Nanobody variants against a HicA family toxin

The target is a type II toxin-antitoxin system HicA family toxin from Pseudomonadota, possibly a single domain of it.

Target sequence: MVSHTPLQQFKEAKQIARDHGMYVVEKSGVYMVFRKTPAQNVFLGKRSSASGLRQFVAKCASFH

Starting nanobody, numbered sequentially rather than by an antibody scheme: QVQLVESGGGMVQPGGSLRLSCAASGFTVSDYSMSWVRRAPGKGPEWVSTIVANGSFTSYAESVEGRFTISRDNAKNTLYLQMNSLKPEDTALYYCAKNAYSYGGPTYDYWGQGTQVTVSS

Folding the sequences together gives this model.
């Protein structure tokens, strides 16, 4: 059985982000996702749950 | 010099559709990430949607995903928000913004007056 606790989903989301040139900022219960660029980091979106964050980061990773 | 003018708002019944426009001057919209942000009565600003520079990626708040579509027409230097299946909770003043977020948090550049969307039966 695969366990996806909120903490584990958050850790997975951060790893996916790192692997695809992105990073996650958590502020006041909101997770924001950014893509790194040489000029200015680009806001991609935000989510309010760890499961939402993981799903969103996976979606962002599939686009370039 | 730099100006953003929102339009296309109005009154509509639940389930209806509206298309908002944001005409930009003084800069080229395709060079920047552009966003729609809304402010409902009794709430602070709420991020709605973002289109990145060059249009290769779009994103949406969970509450509007599947119903709203952000787009732009580079020839007209204009940003759009197509809103379908509108709900009463979508009632708000809608603004377009240049570079709405940075790694330090929201940095909204609200350049116009906004356009009012009212969804009521």
């Amino acid at each position: 059985m695969v366990s996806h606790t909120p903490l584990q989903q958050f850790k997975e989301a951060k790893q996916i982000a790192r692997d695809h040139g992105m990073y996650v900022v958590e502020k006041s219960g909101v997770y924001m996702v950014f893509r790194k660029t040489p000029a200015q980091n680009v806001f991609l979106g935000k989510r309010s749950s760890a499961s939402g964050l993981r799903q969103f980061v996976a979606k962002c990773a599939s686009f370039h | 010099q730099v100006q953003l003018v929102e339009s296309g708002g109005g009154m509509v019944q639940p389930g209806g559709s509206l298309r908002l426009s944001c005409a930009a001057s003084g800069f080229t919209v395709s060079d920047y990430s552009m966003s729609w942000v809304r402010r409902a009565p009794g709430k602070g600003p709420e991020w709605v949607s973002t289109i990145v520079a060059n249009g290769s990626f779009t994103s949406y708040a969970e509450s509007v995903e599947g119903r709203f579509t952000i787009s732009r027409d580079n020839a007209k230097n204009t940003l759009y928000l197509q809103m379908n299946s509108l709900k009463p909770e979508d009632t708000a003043l809608y603004y377009c913004a240049k570079n709405a977020y940075s790694y330090g948090g929201p940095t909204y550049d609200y350049w116009g007056q906004g356009t009012q969307v009212t969804v009521s039966s």

Every structure and outcome here is computed, and none has been measured.

Does combining the binder swaps Phe57 to Met, Ser102 to Ile and Tyr103 to Asp make the association with the target less stable?

Result: Yes, it is predicted to be less stable, and the starting design remains the incumbent, the best so far. Phe57 in CDR2 rests against target Leu44, Cys60 and Phe63. In CDR3, Ser102 grazes target Phe34, and Tyr103 grazes target Tyr23, Val25 and Asn41. The variant cannot be placed reliably on the target. Losing a rigid ring from a hydrophobic patch may contribute, but the three effects cannot be separated.

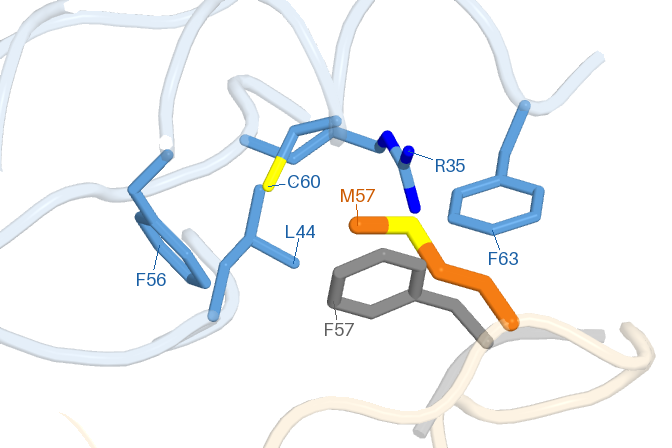
Binder Phe57 to Met near target Leu44, Cys60 and Phe63, with the old side chain gray, the new one orange and target residues blue. Only one of the repeated predictions is pictured each time, with dashes for its possible hydrogen bonds; the text counts only contacts that most of the models share.

How is binder Tyr101 to Ala expected to bind relative to the incumbent?

Result: Binding is likely comparable, and the incumbent stays. This CDR3 tyrosine lies against target Phe43, whereas the alanine meets target Gln40. The aromatic ring appears to be dispensable here.

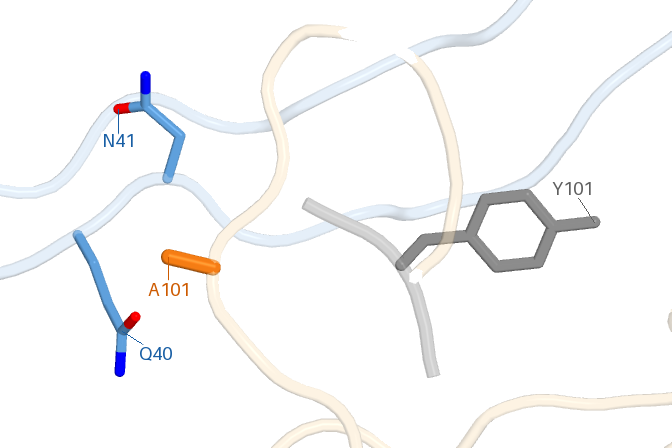
Binder Tyr101 to Ala near target Gln40 and Asn41, with the old binder overlaid on the new pose.

Does binder Ser59 to Gly raise predicted binding?

Result: It doesn't; it lowers it, and serine is kept. Ser59 in CDR2 hydrogen-bonds to the backbone of target Leu44 and sits against target Phe56. The variant has no dependable placement, but glycine lacks the hydroxyl for that bond and loosens the chain, either of which could explain the loss.

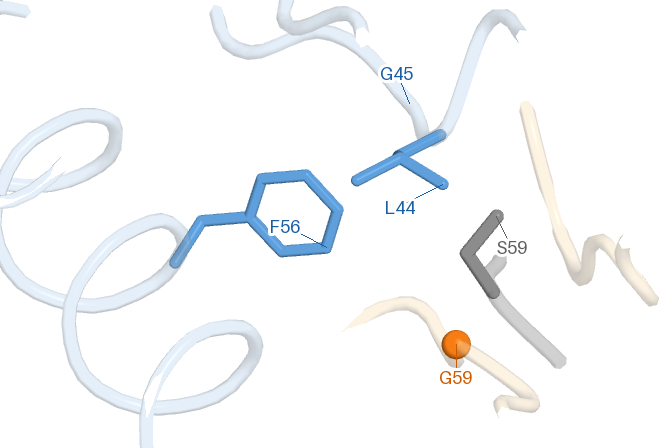
Binder Ser59 to Gly beside target Leu44, Gly45 and Phe56.

Does binder Gly55 to Ser make the association less stable?

Result: No, the predicted association becomes far more stable, and this variant becomes the incumbent. Gly55 in CDR2 has no consistent target contact, while serine brushes target Phe63. Elsewhere, binder Pro106 gains a contact with target Met32. These small changes do not fully explain so large a gain; serine may also steady the loop, being less flexible than glycine.

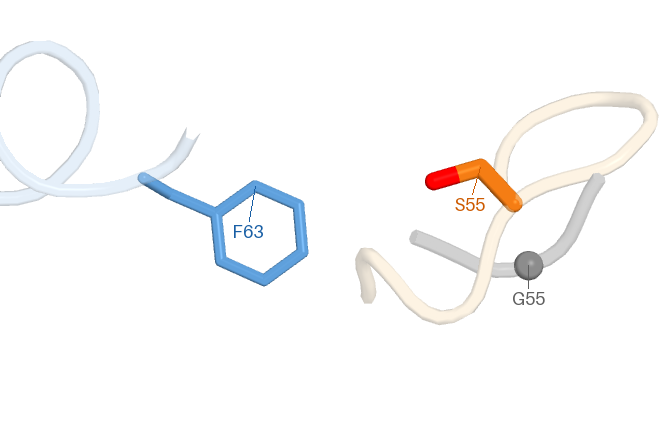
Binder Gly55 to Ser near target Phe63.

What is the expected binding outcome of binder Ser56 to Arg?

Result: Binding is likely improved over the incumbent, and Arg56 is carried forward with Ser55. Both side chains at this CDR2 position only skim target Phe63. Binder Tyr103 now settles against target Tyr23, while binder Pro106 loses its contact with target Met32. The benefit may be indirect, since the arginine's own contacts do not account for it.

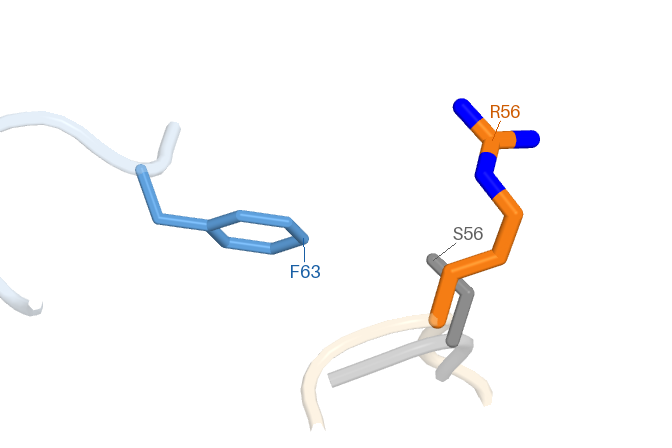
Binder Ser56 to Arg near target Phe63.

Do binder Asn99 to Trp, Tyr101 to Gln and Gly104 to Met together raise predicted binding?

Result: They don't; they lower it greatly, and all three CDR3 swaps are dropped. Trp99 presses on target Phe43, which asparagine only grazes. Position 101 meets target Gln40 in both designs. Gly104 lightly touches target Val25, Met32 and Phe34, whereas methionine brushes target Tyr23. Packing is lost between binder Tyr103 and target Tyr23, and between binder Pro106 and target Phe43, suggesting that the added bulk displaces the loop.

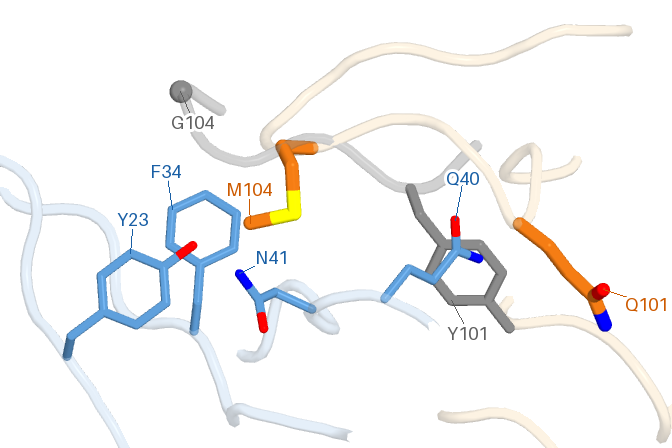
Binder Tyr101 to Gln and Gly104 to Met near target Tyr23, Phe34 and Gln40, with the old binder overlaid on the new pose.

Does binder Ser59 to Arg destabilize the association?

Result: Yes, the modelled association is much less stable, so the incumbent stands. No reliable bound arrangement emerges. Serine's short hydroxyl reaches the backbone of target Leu44 right beside target Phe56, and a long, charged arginine probably cannot fit that space or reproduce the bond.

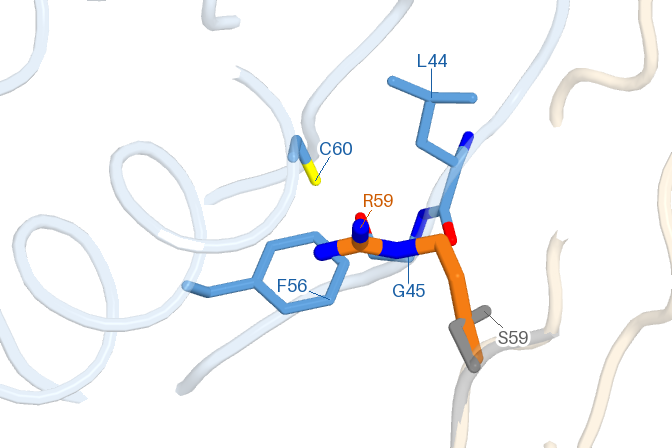
Binder Ser59 to Arg near target Leu44, Gly45 and Phe56, with the variant overlaid on the earlier pose.

How is binder Phe57 to Ala expected to compare with the incumbent?

Result: Binding is likely to be severely impaired, and Phe57 stays. The variant's position on the target is uncertain. A methyl group cannot span target Leu44, Cys60 and Phe63 as the ring does, so this single swap points to Phe57 as a hydrophobic anchor.

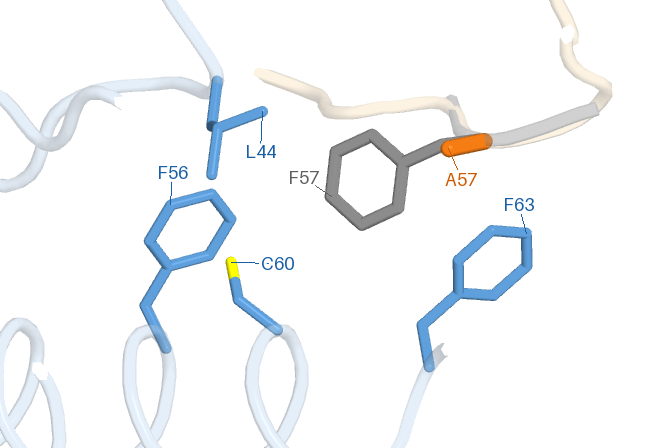
Binder Phe57 to Ala near target Leu44, Cys60 and Phe63, with the variant overlaid on the earlier pose.

Do binder Phe57 to Val, Ser59 to Ile and Asn99 to Ile raise computed binding?

Result: They don't; they lower it sharply, and none is kept. The swaps remove the ring that covers target Leu44, Cys60 and Phe63, the hydroxyl that bonds to the target backbone, and an amide that grazes target Phe43. The new contacts cannot be assigned with confidence. The CDR2 swaps are plausible causes, though neither is isolated here.

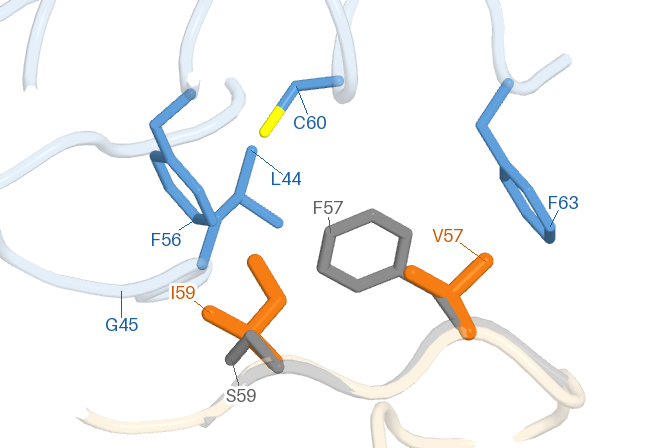
Binder Ser59 to Ile and Phe57 to Val near target Leu44, Phe56 and Phe63, with the variant overlaid on the earlier pose.

Do binder Asn54 to Arg, Asn99 to Met and Tyr103 to Arg make the association less stable?

Result: No, it is predicted to be more stable, and all three swaps join the incumbent. Position 54 in CDR2 has no lasting target contact with either residue. Met99 turns a glancing touch on target Phe43 into packing. Arg103 gives up tyrosine's packing against target Tyr23 and only skims that residue and target Val25 and Phe34. A flexible, nonpolar methionine suits an aromatic neighbor, but the gain can only be credited to the set.

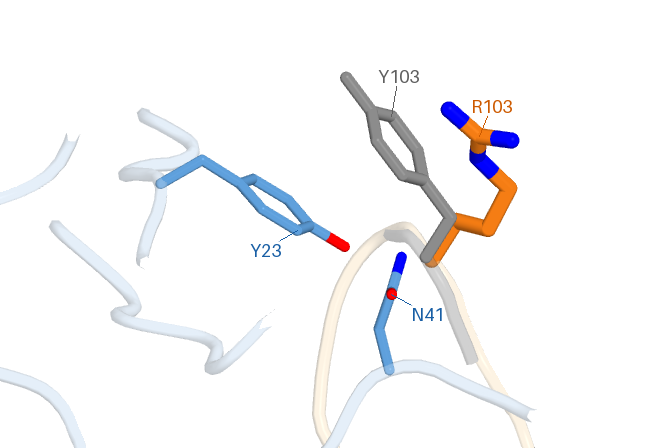
Binder Tyr103 to Arg near target Tyr23 and Asn41.

What binding outcome is expected from binder Pro106 to Val?

Result: Binding is likely similar to the incumbent's, and proline stays. Both residues at this CDR3 position lie against target Phe43. A compact nonpolar side chain seems sufficient, with or without proline's ring.

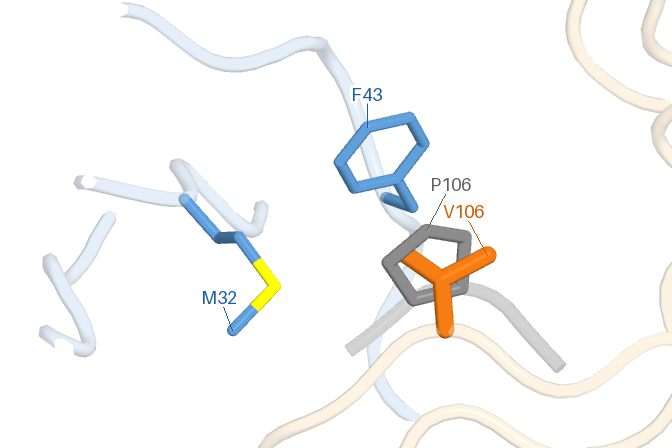
Binder Pro106 to Val near target Met32 and Phe43.

Do binder Arg56 to Leu, Met99 to Phe and Arg103 to Trp raise predicted binding?

Result: They don't; it falls steeply, and the incumbent is unchanged. Leu56 still brushes target Phe63, and Phe99 still rests on target Phe43. Trp103 keeps a faint contact with target Tyr23 but not with target Val25 or Phe34. Such similar contacts leave the drop largely unexplained, although larger rings in CDR3 or the loss of two positive charges could matter.

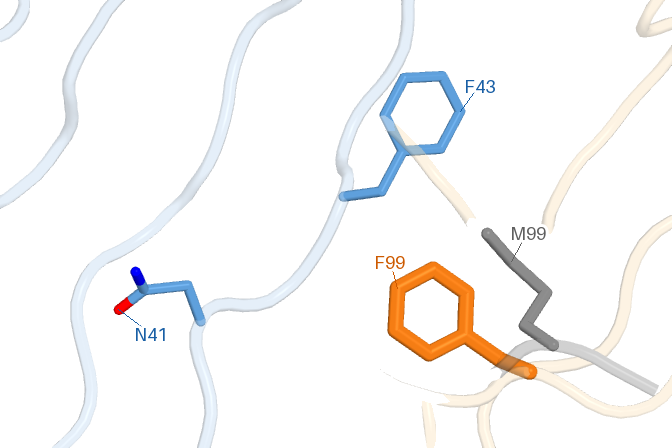
Binder Met99 to Phe near target Asn41 and Phe43.

Do binder Tyr101 to Ser, Arg103 to Tyr and Gly104 to Thr make the complex less stable?

Result: No, computed stability is about the same, and the swaps are not adopted. Ser101 keeps the contact with target Gln40. In place of arginine's light touches, Tyr103 forms a backbone hydrogen bond to target Tyr23 and leans on target Asn41. Thr104 grazes target Lys27, Met32 and Phe34, as glycine does, and also target Val25. The extra contacts bring no clear net benefit.

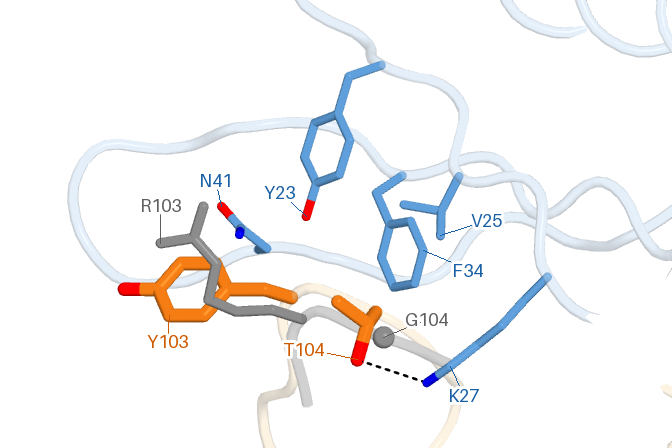
Binder Arg103 to Tyr and Gly104 to Thr near target Tyr23, Val25, Lys27, Phe34 and Asn41.

How is a binder with Phe57 to Ile, Tyr101 to Gly and Pro106 to Leu expected to fare?

Result: Binding is likely far weaker than the incumbent's, and the variant is set aside. The original residues meet, respectively, the target patch around Leu44, target Gln40 and target Phe43; the variant yields no trustworthy pose. Since positions 101 and 106 tolerate other single swaps, losing the Phe57 ring is the likeliest cause, though glycine and leucine may contribute.

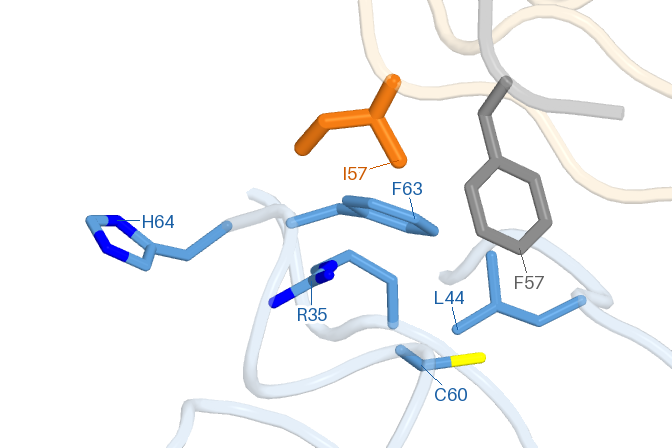
Binder Phe57 to Ile near target Leu44, Cys60 and Phe63.

Does binder Val52 to Asp raise modelled binding?

Result: It doesn't; it lowers it greatly, so valine is retained. Val52 in CDR2 makes a nonpolar contact with Val42 on a target strand. The variant cannot be positioned with confidence. Burying a charged carboxylate against that hydrophobic side chain would probably be costly, because it must shed water.

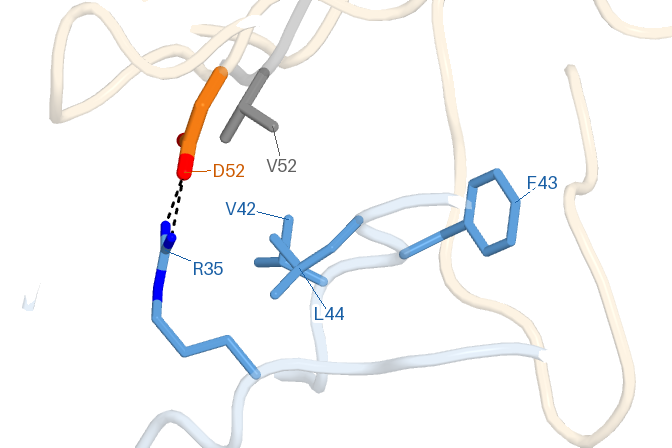
Binder Val52 to Asp near target Arg35, Val42, Phe43 and Leu44.

Does binder Tyr101 to Gln, on its own, make the association less stable?

Result: No, predicted stability is about the same, and tyrosine stays. Either side chain rests against target Gln40. This suggests that the earlier loss with Trp99, Gln101 and Met104 in the binder owes more to the other two swaps.

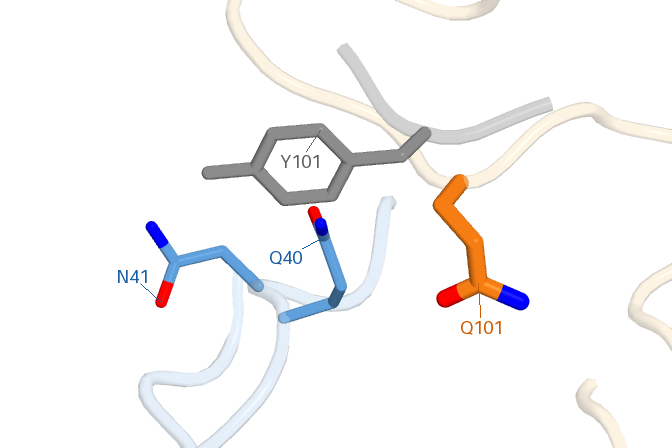
Binder Tyr101 to Gln near target Gln40 and Asn41.

What is the expected outcome of binder Ser59 to Ile relative to the incumbent?

Result: Binding is likely to be heavily impaired, and serine remains. No convincing pose is found. Isoleucine might seem a good neighbor for target Phe56, but its branched side chain cannot hydrogen-bond to the backbone of target Leu44. Together with the glycine and arginine variants, this implies that the site needs both small size and a hydroxyl.

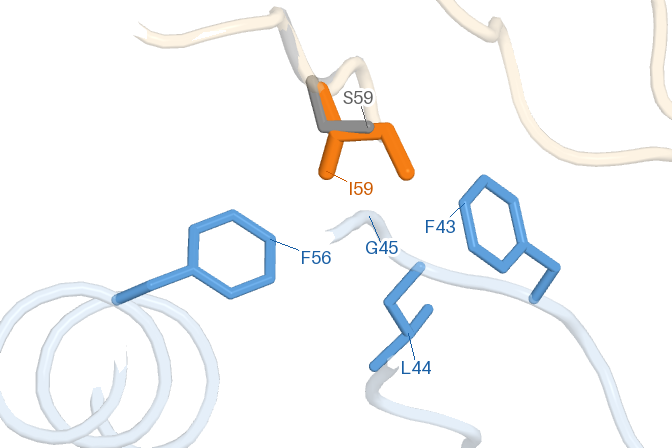
Binder Ser59 to Ile near target Leu44, Gly45 and Phe56, with the variant overlaid on the earlier pose.

The best design overall carries Asn54 to Arg, Gly55 to Ser, Ser56 to Arg, Asn99 to Met and Tyr103 to Arg. It is predicted to bind far better than the start, with moderate confidence in the modelled interface.

Final sequence: QVQLVESGGGMVQPGGSLRLSCAASGFTVSDYSMSWVRRAPGKGPEWVSTIVARSRFTSYAESVEGRFTISRDNAKNTLYLQMNSLKPEDTALYYCAKMAYSRGGPTYDYWGQGTQVTVSS

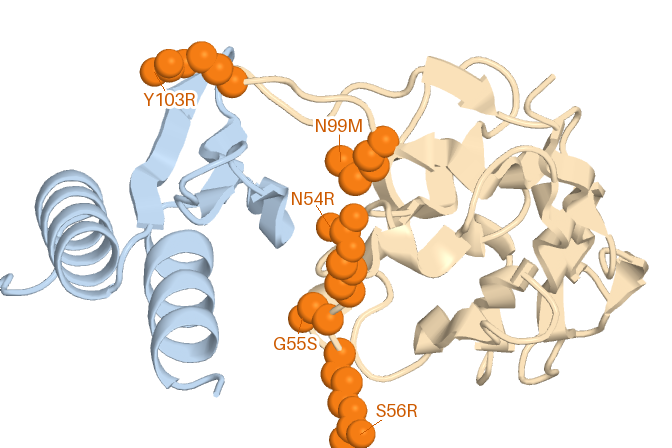
The final complex, with the target pale blue, the binder pale orange and side chains that differ from the start as orange spheres.

What does this target want from a binder?

The predictions favor a CDR2 with nonpolar Val52 against target Val42, aromatic Phe57 across target Leu44, Cys60 and Phe63, and small Ser59 bonding to the backbone of target Leu44. Nearby, they prefer serine at binder position 55 and arginine at 56, despite little direct contact.

The framework also carries the modelled interface, though no variant tests it. Binder Trp47 lies on target Phe43, Gly45 and Lys46, and binder Tyr60 makes a backbone hydrogen bond to target Arg47. Acidic binder Glu62 and Glu65 form salt bridges with that arginine, the latter also with target Lys59.

In CDR3, the favored design sets Met99 and Pro106 against target Phe43, with Met99 supported only in combination with binder Arg54 and Arg103. Valine serves about as well at binder position 106, and position 101 accepts smaller or polar residues. The predictions argue against aspartate at binder position 52, losing the ring at 57, and shrinking or enlarging Ser59. With less certainty, they also discourage adding several bulky hydrophobic side chains to CDR3 at once.